# Designing a nanobody against a Nonomuraea DUF4158 domain-containing protein

The target, a DUF4158 domain-containing protein from Nonomuraea: MARAPDEDELIEHWLLIGKEPDLLIGRADPSKLALALWLKFFAQHGRFPEGRSELPDEVVAFVAAQVKSPPPS

The starting nanobody, numbered sequentially along its chain: QVQLVESGGGLVQAGGSLRLSCAASGFTLSDSGVAWYRQAPGKEREWVAAILVISGSTRYADSVKGRFTISRDNAKNTVYLQMNSLKPEDTAVYYCNVRKPLPNGGYDDYWGQGTQVTVSA

Predicted complex (target, then binder):
Amino acid sequence: MARAPDEDELIEHWLLIGKEPDLLIGRADPSKLALALWLKFFAQHGRFPEGRSELPDEVVAFVAAQVKSPPPS
Amino acid sequence: QVQLVESGGGLVQAGGSLRLSCAASGFTLSDSGVAWYRQAPGKEREWVAAILVISGSTRYADSVKGRFTISRDNAKNTVYLQMNSLKPEDTAVYYCNVRKPLPNGGYDDYWGQGTQVTVSA
């Protein structure tokens, strides 16, 4: 993916779904974002990111919004 | 101090099995990606298998798919590589590599010392 994803790609690939939010419960906040990004990246690519350049700012912001406001339980 | 110790290597006949272990101390693997790599003499290190420990999701190189299984035991802070139907071309030093994602988008990178696997014809 050579460019920033559009809204449909963000929802399709970077929205935390199913049991994914549960895996992050109890983790420290800085670690939550990193883990969520790697969770979704690995699901899409079958490998770990090689560095920050593979995680576009729009993706990071989209995932960050989700982990800052975890759903009520 | 962070430490990774591989074990379980050895000499085995073709068609045999071995289970490698990668045990971590000084940190918890549950927040890490773990991969096995191997390197035969005179060749470049090659990726074999990976697990994202938090989810248990796995991936394999084509050359080992169906024969090798990567797994985790969080209680023992250990990742395993079960190697079945071994072939002489699987002969190599096997290394576990742990990558702990960081908030800045990078990762910490840790390597074990390696464990020798030798598969005789």
């Amino acid at each position: 993916m050579a460019r920033a994803p559009d809204e449909d790609e963000l929802i399709e690939h970077w929205l935390l779904i199913g049991k994914e939010p549960d895996l992050l419960i109890g983790r420290a906040d800085p670690s939550k974002l990193a883990l969520a990004l790697w969770l979704k990246f690995f699901a899409q690519h079958g490998r770990f990111p090689e560095g920050r350049s593979e995680l576009p700012d729009e993706v990071v912001a989209f995932v960050a919004a989700q982990v800052k406001s975890p759903p009520p339980s | 101090q962070v430490q990774l110790v591989e074990s379980g290597g050895g000499l085995v006949q073709a068609g045999g099995s071995l289970r490698l272990s990668c045990a971590a101390s000084g940190f918890t693997l549950s927040d890490s990606g773990v991969a096995w790599y191997r390197q035969a003499p005179g060749k470049e290190r090659e990726w074999v298998a990976a697990i994202l420990v938090i989810s248990g999701s796995t991936r394999y190189a084509d050359s080992v798919k169906g024969r090798f299984t990567i797994s985790r035991d969080n209680a023992k802070n250990t990742v395993y590589l079960q190697m079945n139907s071994l072939k002489p071309e699987d002969t190599a030093v096997y290394y576990c590599n742990v990558r702990k994602p960081l908030p800045n988008g990078g990762y910490d990178d840790y390597w074990g010392q390696g464990t020798q696997v030798t598969v005789s014809a």

All structures and binding effects here are computed, not measured.

## CDR1 and CDR2 at the target's aromatic patch

The binder's Gly33, in CDR1, only grazes the target's Phe48. Does G33S favour or disfavour binding? It is predicted to disfavour it strongly, and the complex cannot be modelled reliably. There may be no room for even a small side chain, or the loop may need glycine's flexibility.

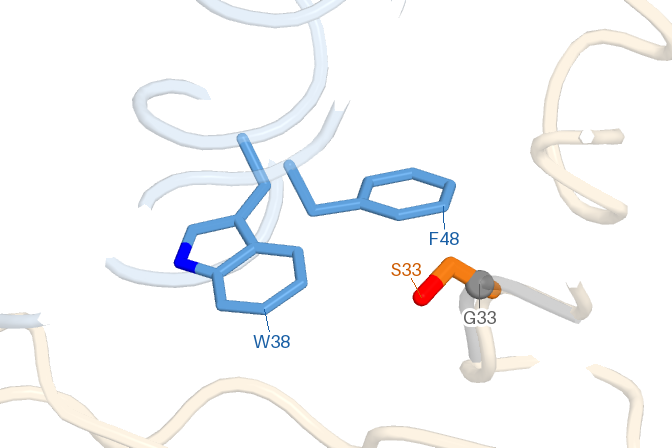
G33S near the target's Trp38 and Phe48, with the old side chain gray, the new one orange and target residues blue. In every panel, a dashed line is a polar contact in that particular model; the discussion ignores those that don't recur across predictions.

In CDR2, Leu52 rests against the target's Trp38, Leu39, Phe42 and Phe48. Is the L52G candidate an improvement on the working design, still the starting sequence? No, the two are predicted to be roughly equal. Glycine just brushes the phenylalanines, but the binder's Val53 now meets the target's Leu35, Trp38 and Leu39, probably making up the lost hydrophobic contact.

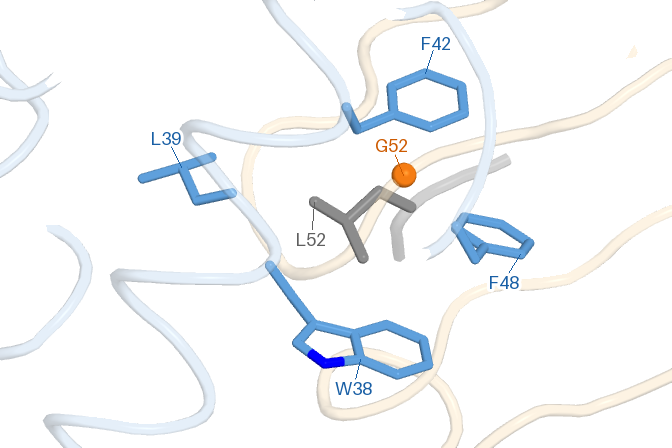
L52G with the target's Trp38, Leu39, Phe42 and Phe48.

## CDR3 and its neighbouring loops

The binder's Asp31 forms a salt bridge with the target's Arg27 and touches Leu35, while Pro101 in CDR3 lies on the target's Ala34 and Trp38. Should D31Y with P101L count as a gain in binding? No, the candidate is predicted to lose binding, and its placement is uncertain. Losing either the charge or proline's rigidity could be responsible.

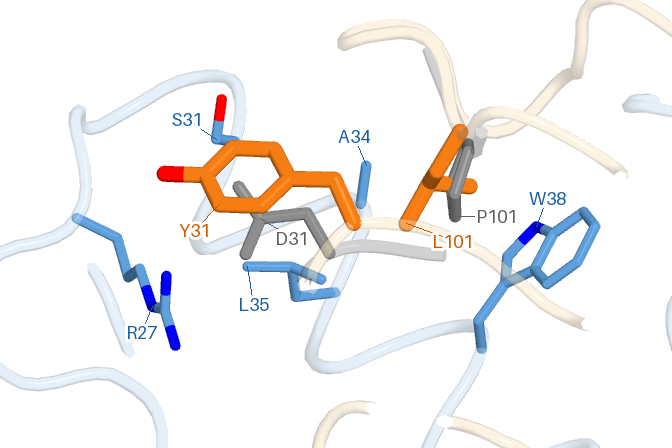
D31Y and P101L with the target's Arg27, Ala34, Leu35 and Trp38.

The binder's Ser32 has no lasting target contact, and Tyr107 leans on the target's Trp38 and Glu50. Does a candidate with S32A and Y107F outperform the working design? It does in the prediction, and both substitutions are carried forward. Ala32 still makes no steady contact, Phe107 keeps the same partners, and the Asp31 salt bridge disappears. These contacts do not explain the gain or say which substitution supplies it.

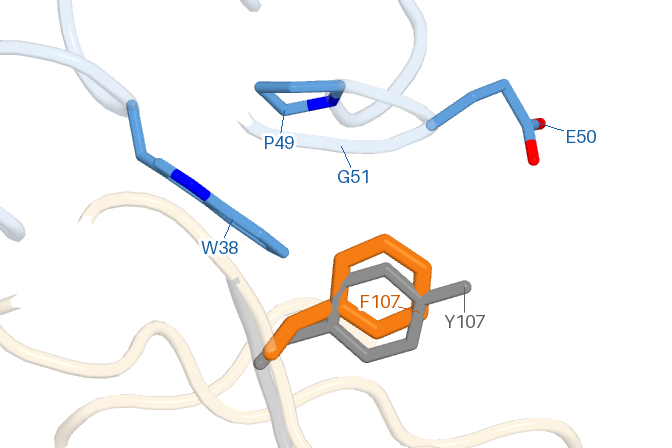
Y107F beside the target's Trp38, Pro49 and Glu50.

In CDR3, Arg99 lies against the target's Trp38 and pairs with Glu50, while Leu102 skims Ala34. Do R99S and L102V make the binder stickier? No, it is predicted to be far less sticky, with no dependable bound arrangement. Serine may be too short to cover Trp38, or the branched valine may distort the loop.

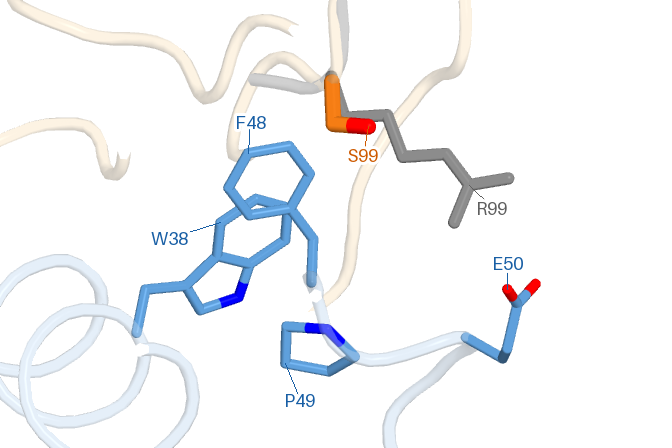
R99S laid onto the earlier design's pose, near the target's Trp38, Phe48 and Glu50.

## CDR2 along the target's Phe42

The binder's Arg59 lies across the target's Phe42 and Gly46 and hydrogen-bonds to the backbone of Ala43. Would R59I tighten or loosen the grip? It is expected to loosen it greatly, leaving no trustworthy model of the complex. Isoleucine has neither arginine's reach nor its hydrogen-bond donors, and this helix end probably needs them.

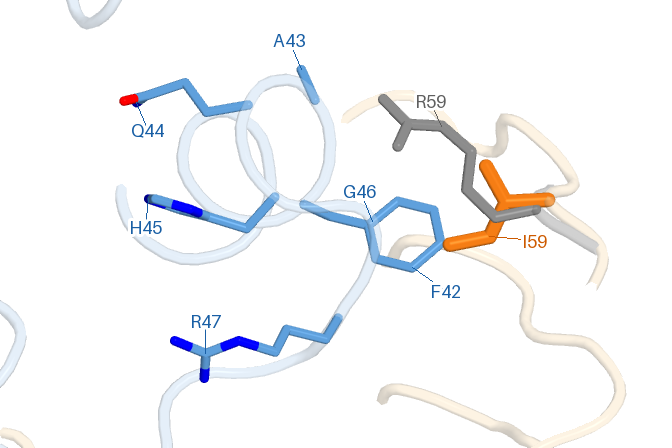
R59I laid onto the earlier design's pose, near the target's Phe42, Ala43 and Gly46.

Nearby, the binder's Ser57 touches the target's Phe42. Does S57W help or hinder binding? It is predicted to do neither, so serine stays. Tryptophan spreads over the target's Glu20, Leu39, Phe42 and Ala43, but a wider footprint need not bring a net benefit.

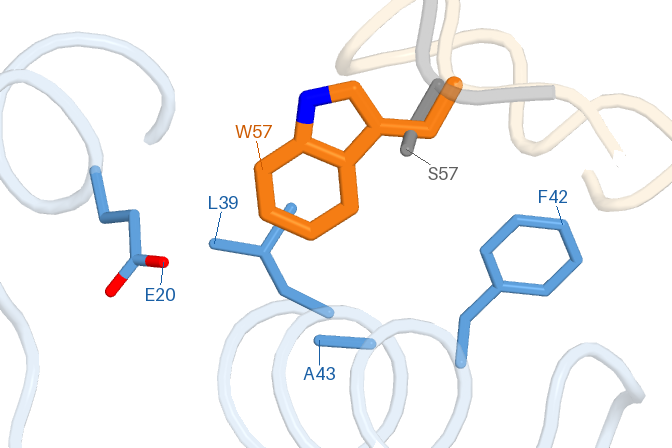
S57W with the target's Glu20, Leu39, Phe42 and Ala43.

## CDR1 and CDR3 around the target's Trp38

The binder's Ala35 lightly touches the target's Phe48, and Pro101 sits on Trp38. Is a candidate with A35S and P101Q an improvement? No, it is a predicted step backward. Neither new residue holds a steady contact and the binder shifts, parting its Ile54 from the target's Arg27 and its Arg99 from Glu50. Polar groups may suit this hydrophobic surface poorly, though neither substitution can be singled out.

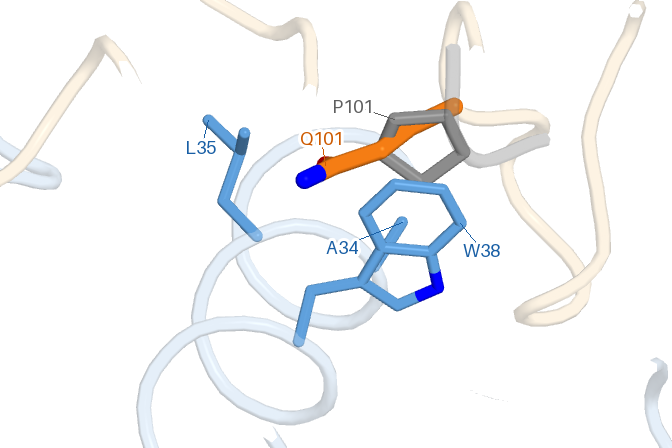
P101Q near the target's Ala34, Leu35 and Trp38.

In the working design, Gly33 grazes the target's Trp38 and Phe48, with Pro101 also on Trp38. Do G33F and P101V together gain binding? No, the predicted loss is large, and no reliable placement emerges. Crowding at position 33 would fit the serine result, but valine may contribute too.

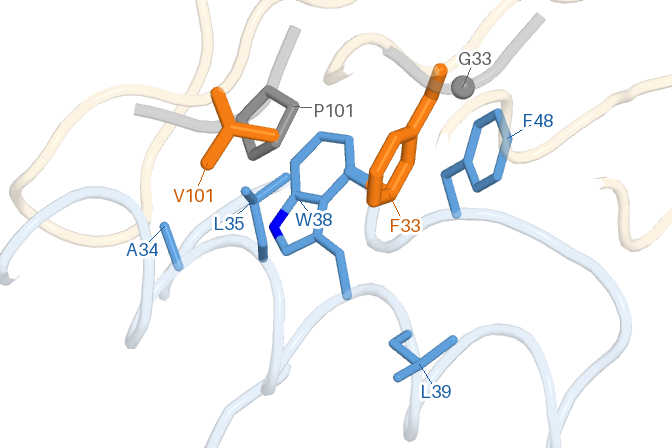
G33F and P101V near the target's Leu35, Trp38 and Phe48.

## The CDR3 tip and the CDR2 edge

The binder's Gly105 makes a backbone-to-backbone hydrogen bond with the target's Arg52. Does G105L outperform the working design? Yes, it is predicted to, and it becomes the new working design. Leucine nestles among the target's Leu33, Ala34, Leu37, Arg52 and Val60. Filling this mostly hydrophobic pocket probably outweighs the hydrogen bond, which is no longer seen.

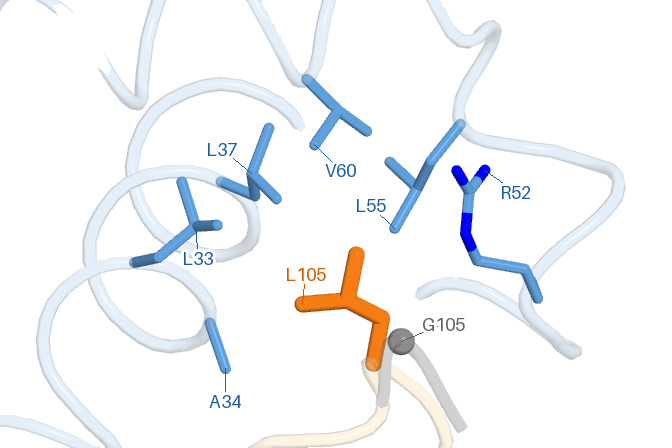
G105L among the target's Leu33, Ala34, Leu37, Arg52 and Val60.

Back in CDR2, Ser57 still touches the target's Phe42. Does S57Q make the binder stickier? No, it is computed to be much less sticky, and its position on the target is unresolved. Size alone cannot explain this, since tryptophan fits. A flexible polar amide may be a poor match for the nonpolar surface.

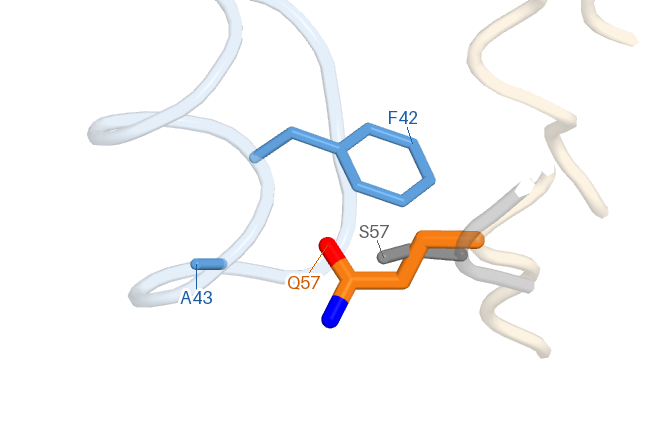
S57Q beside the target's Phe42 and Ala43.

## Along CDR3

The binder's Lys100 makes no persistent contact with the target. Would K100V tighten or loosen the grip? It is predicted to tighten it, and valine is kept. Val100 has no steady partner either, but the binder's Asp31 regains its salt bridge to the target's Arg27, while Arg99 loses a contact with Phe48. The effect is presumably indirect, perhaps through the loop's shape or charge.

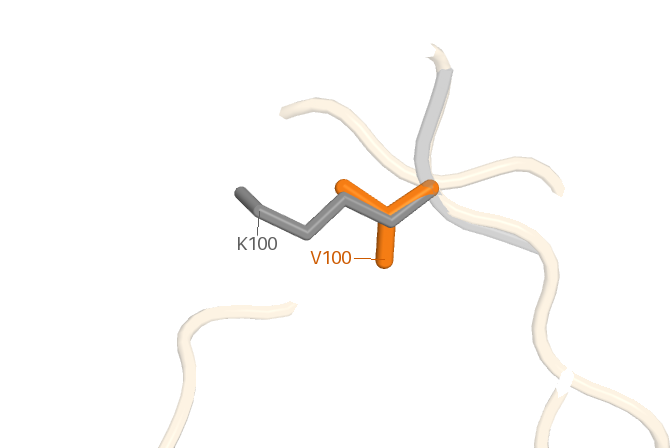
K100V, with no target residue close enough to be drawn.

The binder's Asn104 just reaches the target's Arg52. Does N104D favour or disfavour binding? The prediction says neither, so asparagine stays. Aspartate skims the target's Arg52 and Pro72 without forming a salt bridge, and the binder's Asp31 fits more closely against Arg27. Position 104 seems too peripheral for the added charge to matter.

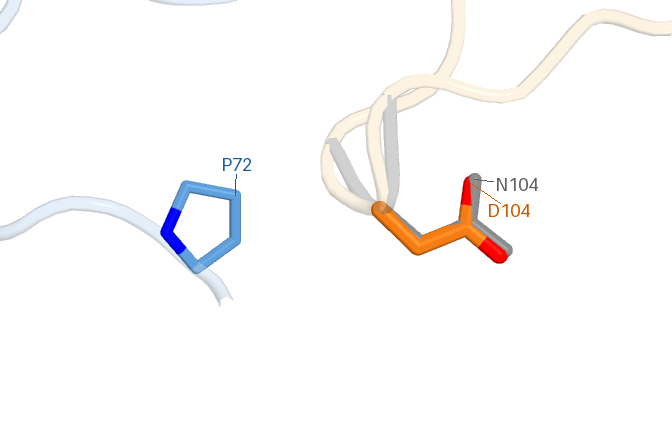
N104D near the target's Pro72.

Is N104T, replacing the same lightly engaged asparagine, an improvement? No, it is again predicted to be roughly equal and is not kept. Threonine also only brushes the target's Arg52, as suits a tolerant position at the rim.

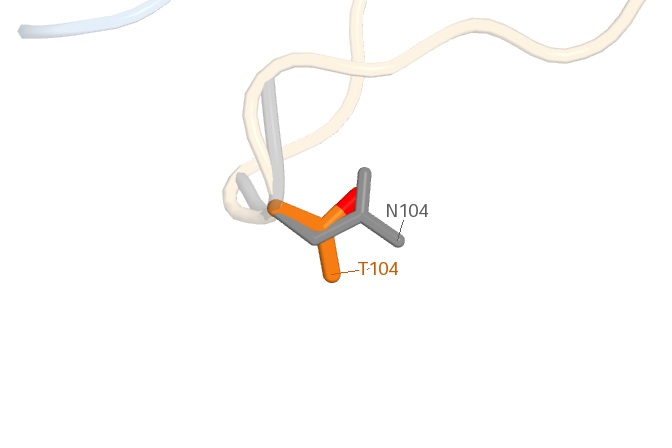
N104T, with no target residue close enough to be drawn.

## Facing the target's Trp38 and Glu50

The binder's Ile51 in CDR2 grazes the target's Phe42 and Phe48, and Phe107 rests on Trp38 and Glu50. Should I51R with F107H be considered a gain? No, the candidate is predicted to lose a great deal of binding. Arg51 keeps the same faint contacts, while His107 stays on Trp38 and hydrogen-bonds to the Glu50 backbone. Arginine may disturb the binder's own core, or histidine may be too polar here.

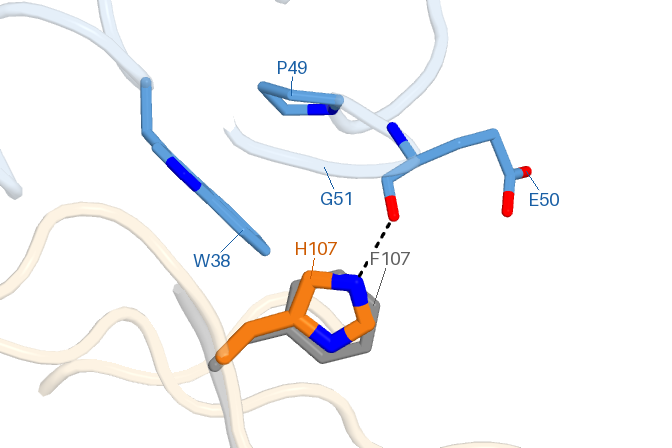
F107H with the target's Trp38, Pro49 and Glu50.

The binder's Arg99 still covers the target's Trp38 and bridges to Glu50. Does R99Q outperform the working design? No, predicted performance is on par, and arginine remains. Glutamine loses the salt bridge but stays on Trp38, and the binder's Pro101 gains contact with the target's Ala34. Covering the tryptophan appears to matter more than the charge.

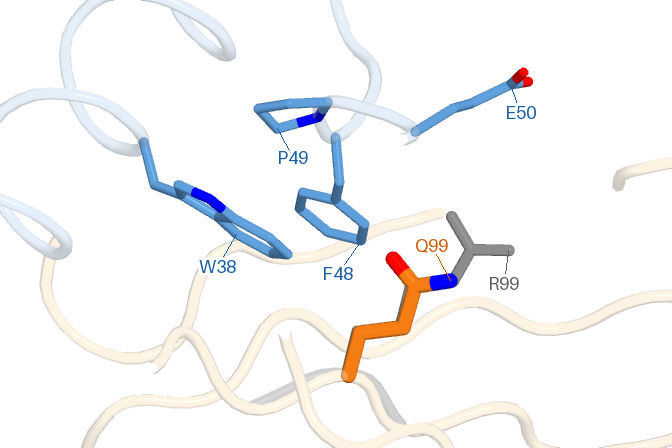
R99Q near the target's Trp38, Phe48 and Glu50.

The binder's Phe107 lies against the same Trp38 and Glu50. Does F107Y make it stickier? No, it is predicted to be less sticky, although tyrosine keeps both partners. The hydroxyl may be costly to bury. This lone reversal suggests that Y107F contributed to the earlier paired gain.

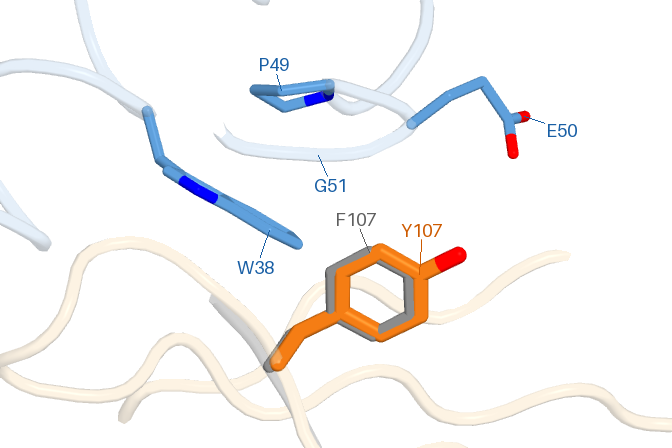
F107Y beside the target's Trp38, Pro49 and Glu50.

## CDR1 at the target's Arg27

The binder's Asp31 pairs with the target's Arg27 and touches Leu35. Would D31H tighten or loosen the grip? It is predicted to loosen it sharply. Histidine keeps the Leu35 contact but offers Arg27 only a hydrogen bond. A negative charge probably helps here, consistent with the loss in the D31Y candidate, even though the bridge is absent from one improved design.

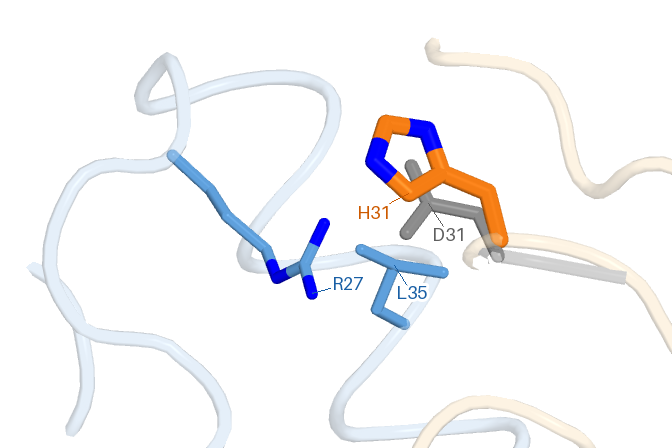
D31H with the target's Arg27 and Leu35.

## What the target wants

The best design carries S32A, K100V, G105L and Y107F. It is predicted to bind far better than the starting nanobody, with a confidently modelled interface.

Its sequence is: QVQLVESGGGLVQAGGSLRLSCAASGFTLSDAGVAWYRQAPGKEREWVAAILVISGSTRYADSVKGRFTISRDNAKNTVYLQMNSLKPEDTAVYYCNVRVPLPNLGFDDYWGQGTQVTVSA

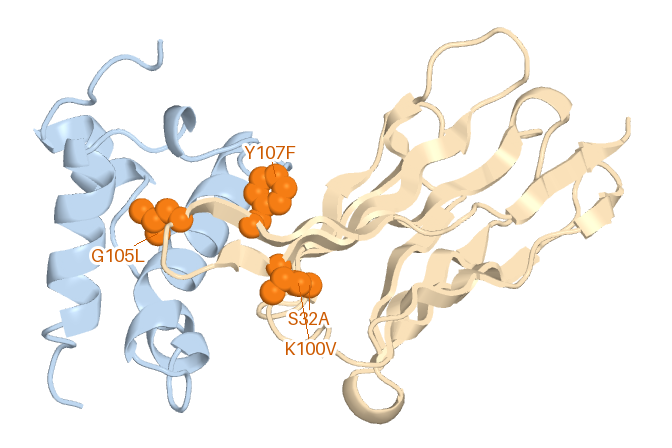
The final complex, with the target pale blue, the binder pale orange and side chains that differ from the start as orange spheres.

The predictions favour hydrophobic cover for the target's Trp38, Leu39, Phe42 and Phe48. The binder's Ala50 and Leu52 supply it from CDR2, although Val53 can apparently stand in for Leu52, and Ile54 extends it to the target's Leu23 and Leu35. From CDR3, Trp38 is best met by phenylalanine at 107, proline at 101 and a long side chain at 99, either arginine or glutamine. Leucine at 105 suits the pocket formed by the target's Leu33, Leu37 and Val60.

At the edges, the predictions favour the binder's Asp31 opposite the target's Arg27, and Arg59 against the backbone at the end of the Phe42 helix. Valine is preferred to lysine at 100 despite making no steady contact, while position 104 accepts each small polar residue tried.

They disfavour a side chain at the binder's position 33, histidine at 31, glutamine at 57, isoleucine at 59 and tyrosine at 107. Every candidate that replaces Pro101 also fares worse, though each carries a second substitution that may be responsible.